# Nanobody substitutions against a RelE/ParE family toxin

The target is a RelE/ParE family toxin from a Chloroflexota type II toxin-antitoxin system, possibly just one domain of it. The site spans a strand, helical surfaces and a loop, mixing hydrophobic side chains with acidic ones.

Target sequence: MDDWEIESSPEVDAFIVDNAGLSDELIDAIETLKLTEGLPDIGAMEVEPNLFYWLTAGHIVIYRRVAEKKRVRLISIKPDD

Starting nanobody: EVQLQASGGGLVQAGGSLRLSCAASGRTSNLKVMAWFRQAPGKEREFVTAIFTSFTATSYTDSVKGRFTISRDNAKNTVYLEMNSLKPEDTAVYYCATDRGGRSPELPNEESYYYWGQGTQVTVSS

Predicted structure:
């Protein structure tokens, strides 16, 4: 049985690479999506079926939840200015 | 206490391929990044590539883009480096490295990595 995994778009991959070493709080928060199955306790809003805007670690994380494949697909990450 | 074991090096002709492995053991659950560095004779150690443990994000130094591919098998705590279209300038000892756990390294900065493997020699003949 496969565990939940996180997939990321090229845009998110670039953001993570550019910010490596700068914000472990954000990386740690995103990693918790594997444990919560894409349904964090607070800060997330399902704006369309399986599409979430999540306020965490000073950022807005936009992702799709693909429960049948046990995947969280990261679409975008933006600072919550 | 994380131990890294690099393997898979050898002698190949230019244009050839090799696959390196880096197996991690010990307290691996909080590691954020696995990376490969290399050191050619008479040169400083340089960044080659890195992969995040929890994301698909990867980074490559320009000279290896399109020729090298990093991948991971989290069930085995192992990272692979597929090296294709090898050139004599790829000749080096290849080291795998990882962070202390709980904190992502600045990817190309060798000083931000804490655990290091012993290295494996890659020699590319012309």

All structures and effects on binding here are computed, not measured. Numbering runs sequentially along each chain and follows no antibody scheme. Each variant makes a substitution in the nanobody and is compared with the best design so far, initially the starting sequence.

## S54R

Problem: Ser54 in CDR2 hydrogen-bonds to target Glu31 and Lys34 and rests against Glu31. Should I expect S54R to leave binding intact, or change it?

Solution: Change it, much for the worse, by prediction. No reliable bound structure emerges. Arginine could pair with glutamate, but is probably too long for this close contact.

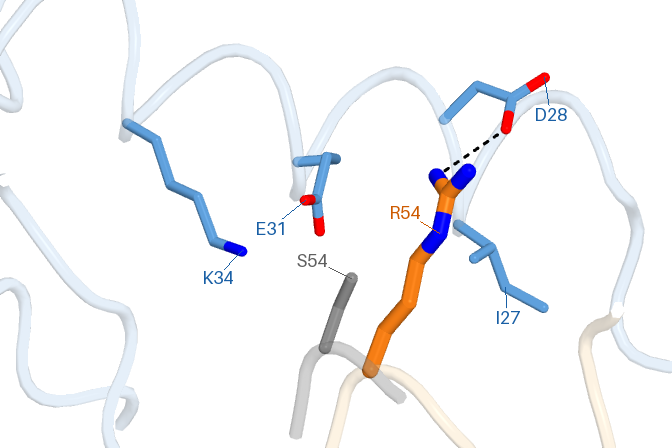
S54R beside target Glu31 and Lys34, with the old side chain gray, the new one orange and target residues blue. Dashes in these pictures mark polar contacts in a single prediction; some don't hold up in repeat predictions, and the text doesn't count them.

## V33A

Problem: Val33 in CDR1 makes no consistent contact with the target. Can I order V33A without worrying about losing binding?

Solution: No, predicted binding drops sharply, and the nanobody cannot be placed with confidence. Contacts do not explain this; valine may support the binding loops from within.

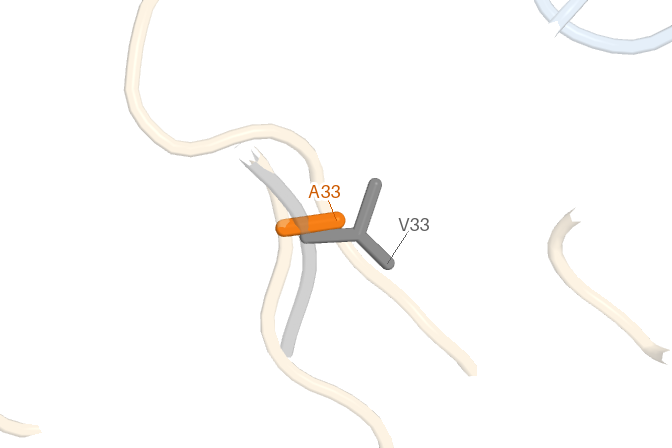
V33A, with no target residue near enough to draw.

## L107H

Problem: Leu107 in CDR3 lies against target Val17 and Ala20. Does the L107H variant still hold onto the target as well as before?

Solution: No, it is predicted to hold on far less well, with no dependable binding position. The polar histidine ring probably suits this nonpolar patch poorly.

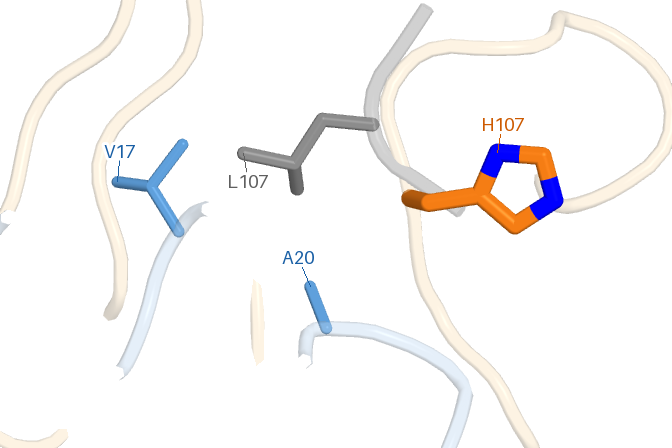
L107H laid onto the earlier design's pose, near target Val17 and Ala20.

## S104P

Problem: Ser104 in CDR3 hydrogen-bonds to target Asp24 through both backbone and side chain. How would you describe the impact of S104P on binding?

Solution: Strongly negative, most likely. The model finds no convincing complex. Proline has neither a hydroxyl nor a backbone NH, so it presumably leaves the aspartate without its partner.

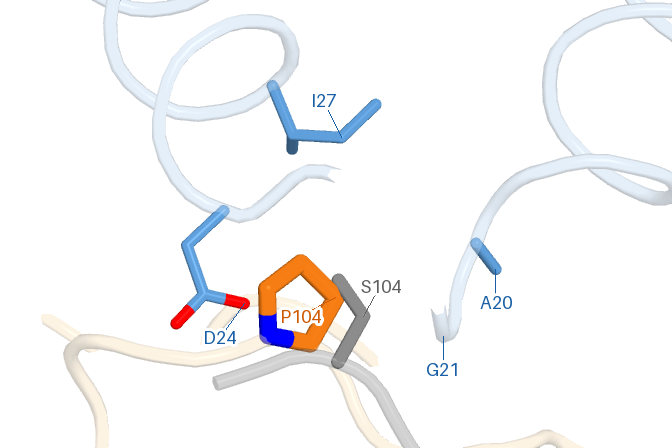
S104P with target Ala20, Gly21, Asp24 and Ile27.

## S59D

Problem: Ser59 in CDR2 rests on target Val17. Any binding penalty from S59D?

Solution: None; the prediction is a bonus. Asp59 still rests on Val17, while the nanobody's Ala57 loses its backbone hydrogen bond to target Asp13. These contacts do not explain the gain. S59D is carried forward in the best design so far.

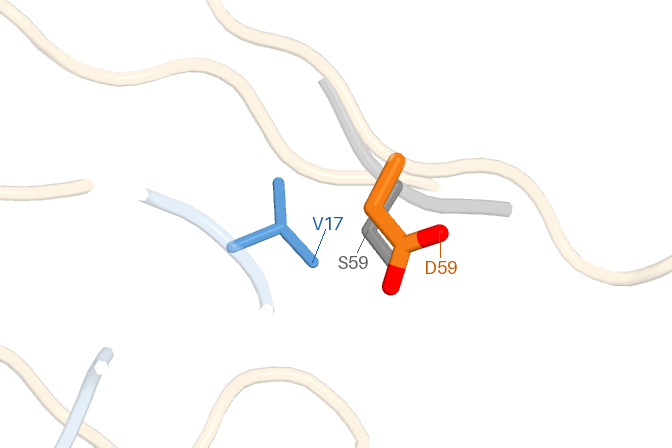
S59D beside target Val17.

## T58A

Problem: Thr58 in CDR2 only grazes target Val17. Would T58A hurt how this binder sticks to the target?

Solution: Yes, it is predicted to hurt. Ala58 brushes target Asp13 and Val17, so little changes at the interface. Threonine's branched side chain may help hold CDR2 in shape.

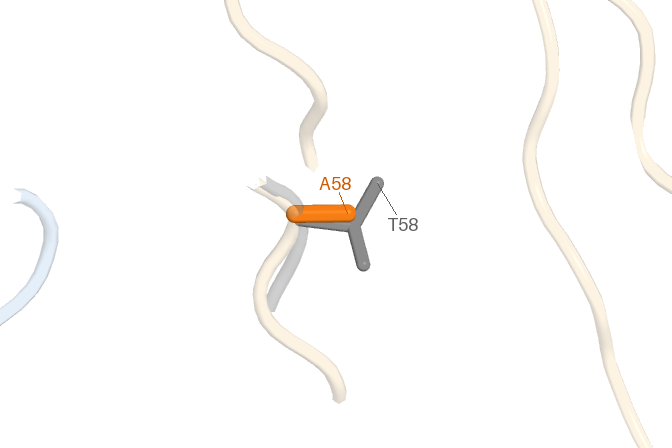
T58A, with no target residue within drawing range.

## F55L

Problem: Phe55 in CDR2 nestles among target Ile6, Ile16, Ile27, Ile30, Glu31 and Leu74. Should I expect F55L to leave binding intact, or change it?

Solution: Leave it about intact, by prediction. Leu55 keeps Ile6, Ile16 and Glu31, and the nanobody's Phe52 now reaches target Ile27. Ser54 loses its hydrogen bond to target Lys34, and Thr56 its packing on target Glu7. This hydrophobic pocket apparently does not require an aromatic ring. With no gain, Phe55 stays.

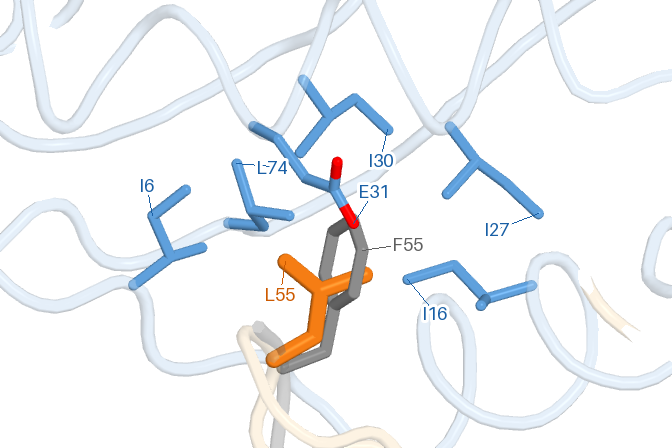
F55L among target Ile6, Ile16, Ile27, Ile30, Glu31 and Leu74.

## T56Y

Problem: Thr56 in CDR2 lies against target Glu7 and hydrogen-bonds to the backbone and side chain of Ser8. Can I order T56Y without worrying about losing binding?

Solution: No, binding likely drops steeply. Tyr56 finds no stable contact. The nanobody's Phe52 gains target Val17 and Ile27, but its Lys32 loses a salt bridge to Glu31 and its Ser54 a hydrogen bond to Lys34. The ring seems too bulky to sit against the target strand.

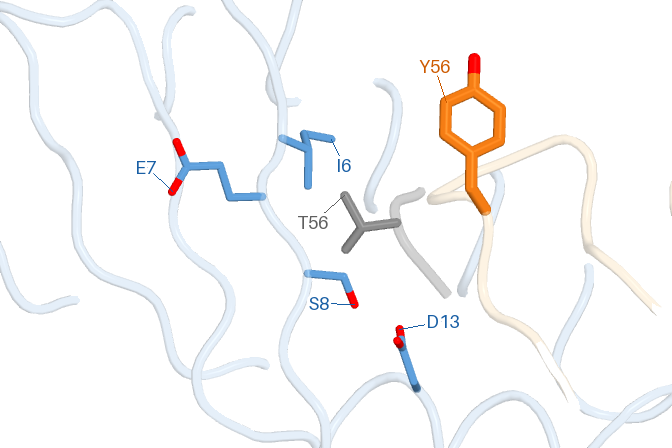
T56Y near target Ile6, Glu7, Ser8 and Asp13.

## F52L

Problem: Phe52 in CDR2 presses against target Ile16. Does the F52L variant still hold onto the target as well as before?

Solution: No, the modelled hold is much weaker, and the bound arrangement becomes uncertain. Leucine is hydrophobic too, so the ring's size or flat shape probably matters here.

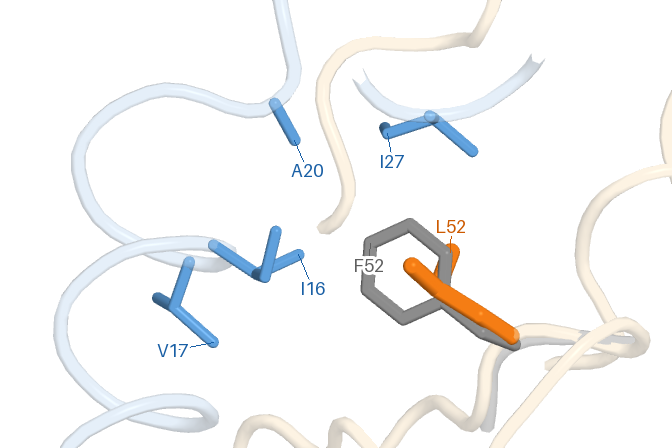
F52L with target Ile16, Val17, Ala20 and Ile27.

## A57S

Problem: Ala57 in CDR2 sits against target Asp13 and Ile16. How would you describe the impact of A57S on binding?

Solution: Very negative, most likely. Ser57 keeps that packing and adds backbone and side-chain hydrogen bonds to Asp13, so the contacts alone do not explain the loss. Burying a hydroxyl beside Ile16 may cost more than the bonds repay.

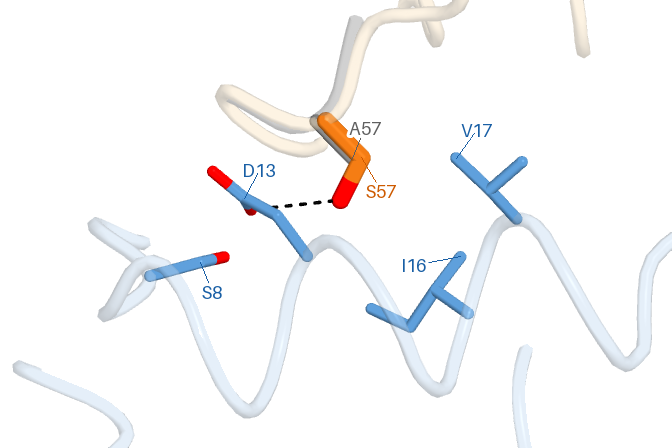
A57S with target Ser8, Asp13, Ile16 and Val17.

## F55M

Problem: Phe55 occupies the target pocket formed by Ile6, Ile16, Ile27, Ile30, Glu31 and Leu74. Any binding penalty from F55M?

Solution: None; a bonus is expected. Met55 touches Ile6, Ile16 and Ile30. The nanobody's Thr56 gains a backbone-to-backbone hydrogen bond with target Ile6, and its Ser104 now packs on Ala20. Hydrogen bonds from Ser54 to target Lys34 and from Thr56 to the target Ser8 side chain disappear, as does Leu107's contact with Ala20.

Unbranched and flexible, methionine may fit the pocket in a way that lets CDR2 meet the strand better than phenylalanine or leucine allows. The best design so far now carries S59D+F55M.

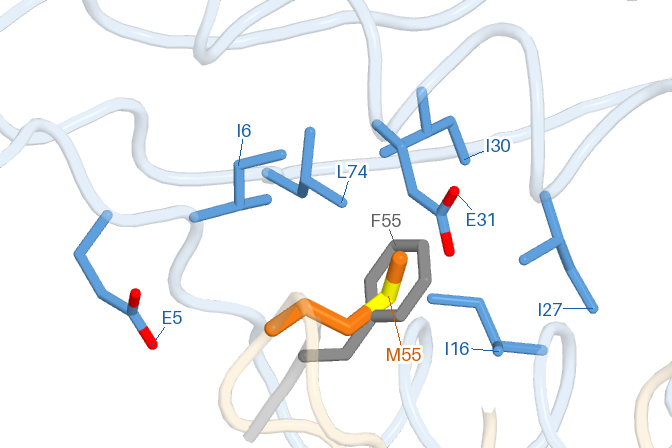
F55M among target Ile6, Ile16, Ile27, Ile30 and Leu74.

## T56K

Problem: Thr56 now lies against target Glu5 and Glu7 and hydrogen-bonds to the backbone at Ile6 and Ser8. Would T56K hurt how this binder sticks to the target?

Solution: Yes, it is predicted to hurt badly. Lys56 merely skims target Ser8 and Asp13. The nanobody's Leu107 regains Ala20, but Met55 leaves Ile6, and salt bridges break from Lys32 to target Glu31 and from framework Arg72 to target Glu5. Complementary charge apparently cannot make up for threonine's compact fit.

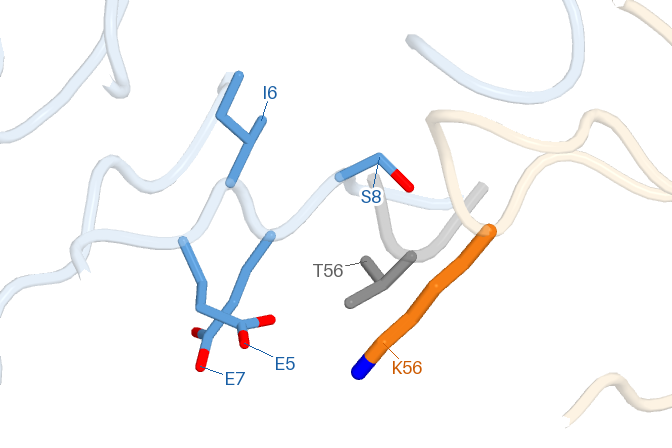
T56K along target Glu5, Ile6, Glu7 and Ser8.

## S104R

Problem: Ser104 rests on target Ala20, pairs with the Gly21 backbone and hydrogen-bonds to Asp24. Should I expect S104R to leave binding intact, or change it?

Solution: Change it, with a large predicted loss and no trustworthy complex. Despite the acidic neighbours, arginine probably cannot reproduce serine's short-range hold on Asp24.

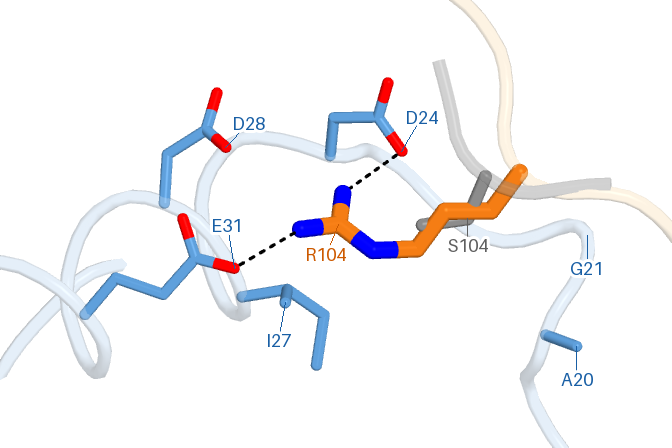
S104R with target Ala20, Gly21, Asp24, Asp28 and Glu31.

## S54A

Problem: Ser54 packs against and hydrogen-bonds to target Glu31, while its backbone bonds to Lys34. Can I order S54A without worrying about losing binding?

Solution: No, binding likely falls a long way, and no clear binding position remains. Alanine removes only the hydroxyl. Together with S54R, this suggests that small size and hydrogen bonding both matter.

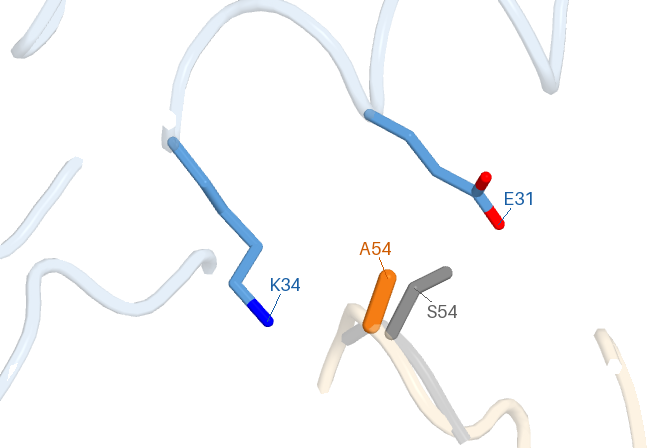
S54A beside target Glu31 and Lys34.

## T56N

Problem: Thr56 contacts target Glu5 and Glu7 and bonds to the strand's backbone at Ile6 and Ser8. Does the T56N variant still hold onto the target as well as before?

Solution: No, its computed hold is far poorer, and its placement is unreliable. Asparagine is small and polar too, so threonine's branched shape and hydroxyl position seem to count.

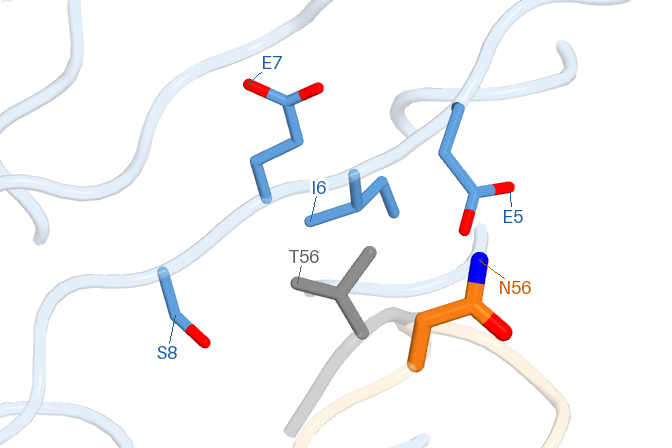
T56N laid onto the earlier design's pose, along target Glu5, Ile6, Glu7 and Ser8.

## S104A

Problem: Ser104 touches target Ala20 and hydrogen-bonds to Gly21 and Asp24. How would you describe the impact of S104A on binding?

Solution: Negative, most likely, though milder than with proline or arginine. Ala104 keeps only the backbone bond to Gly21, and the nanobody's Arg103 moves against target Asp24 to form a salt bridge. Small size probably preserves the loop's fit, but the bridge does not seem to replace serine's bonds fully.

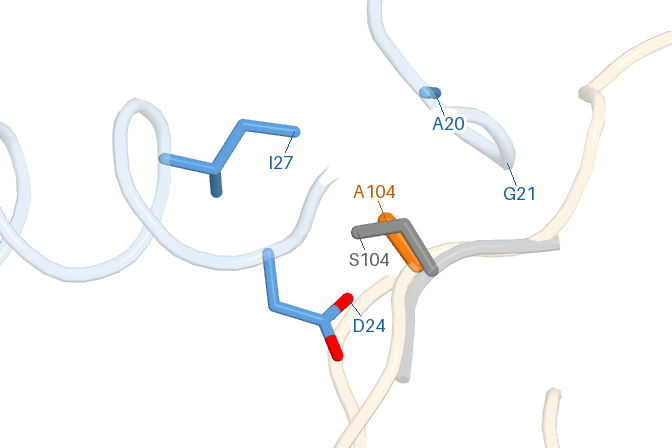
S104A with target Ala20, Gly21, Asp24 and Ile27.

## T56M

Problem: Thr56 sits along the target strand, packing on Glu5 and Glu7 and bonding to the Ile6 and Ser8 backbone. Any binding penalty from T56M?

Solution: Yes, a heavy predicted penalty, with no credible bound structure. Methionine lacks both the hydroxyl and the compact branch, and like tyrosine, lysine and asparagine it probably cannot lie as snugly against the strand.

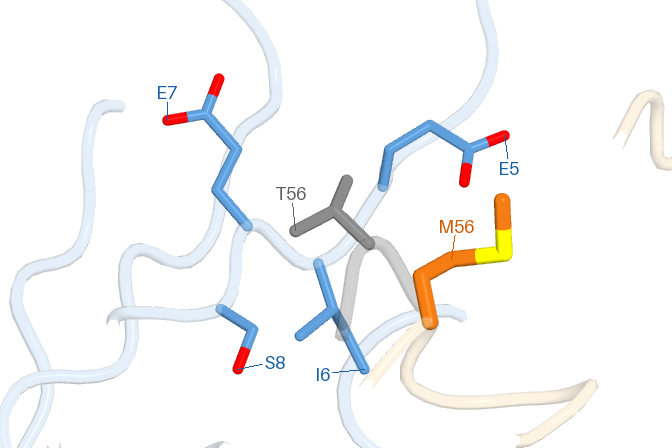
T56M along target Glu5, Ile6, Glu7 and Ser8.

## The final design

The best design overall is S59D+F55M. It is predicted to bind far better than the starting nanobody, although confidence in its modelled interface is only moderate.

Final sequence: EVQLQASGGGLVQAGGSLRLSCAASGRTSNLKVMAWFRQAPGKEREFVTAIFTSMTATDYTDSVKGRFTISRDNAKNTVYLEMNSLKPEDTAVYYCATDRGGRSPELPNEESYYYWGQGTQVTVSS

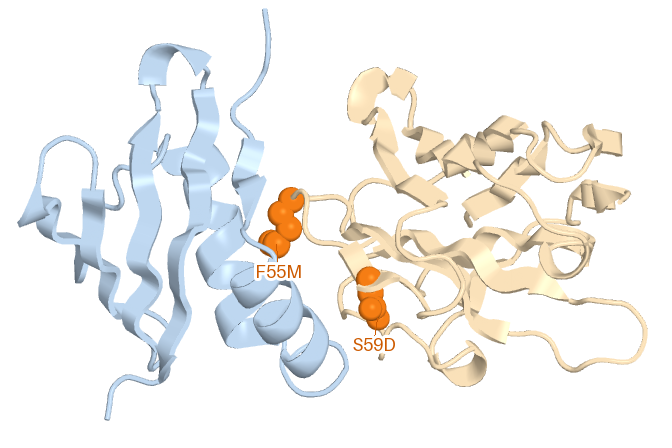
The final complex, with the target pale blue, the nanobody pale orange and the changed side chains as orange spheres.

## What this target wants

The predictions favor a hydrophobic centre supplied mainly by CDR2: flexible Met55 among target Ile6, Ile16 and Ile30, aromatic Phe52 on Ile16 and Ile27, and small, nonpolar Ala57 against Asp13 and Ile16. From CDR3, Leu107 covers target Val17, where Asp59 is also preferred to serine for unclear reasons.

Around that centre, they favor short hydroxyl side chains: Ser54 at target Glu31, Thr56 along the strand, and Ser104 at Asp24. The nanobody's Lys32 forms salt bridges with target Asp28 and Glu31, and its Arg72 with Glu5, though neither position is tested.

The predictions argue against long basic side chains at nanobody positions 54, 56 and 104, however acidic the nearby surface, and against removing the hydroxyls there. They also disfavor serine at 57, histidine at 107, leucine at 52, and trimming Val33 or Thr58 to alanine, even though those last residues make little or no contact with the target.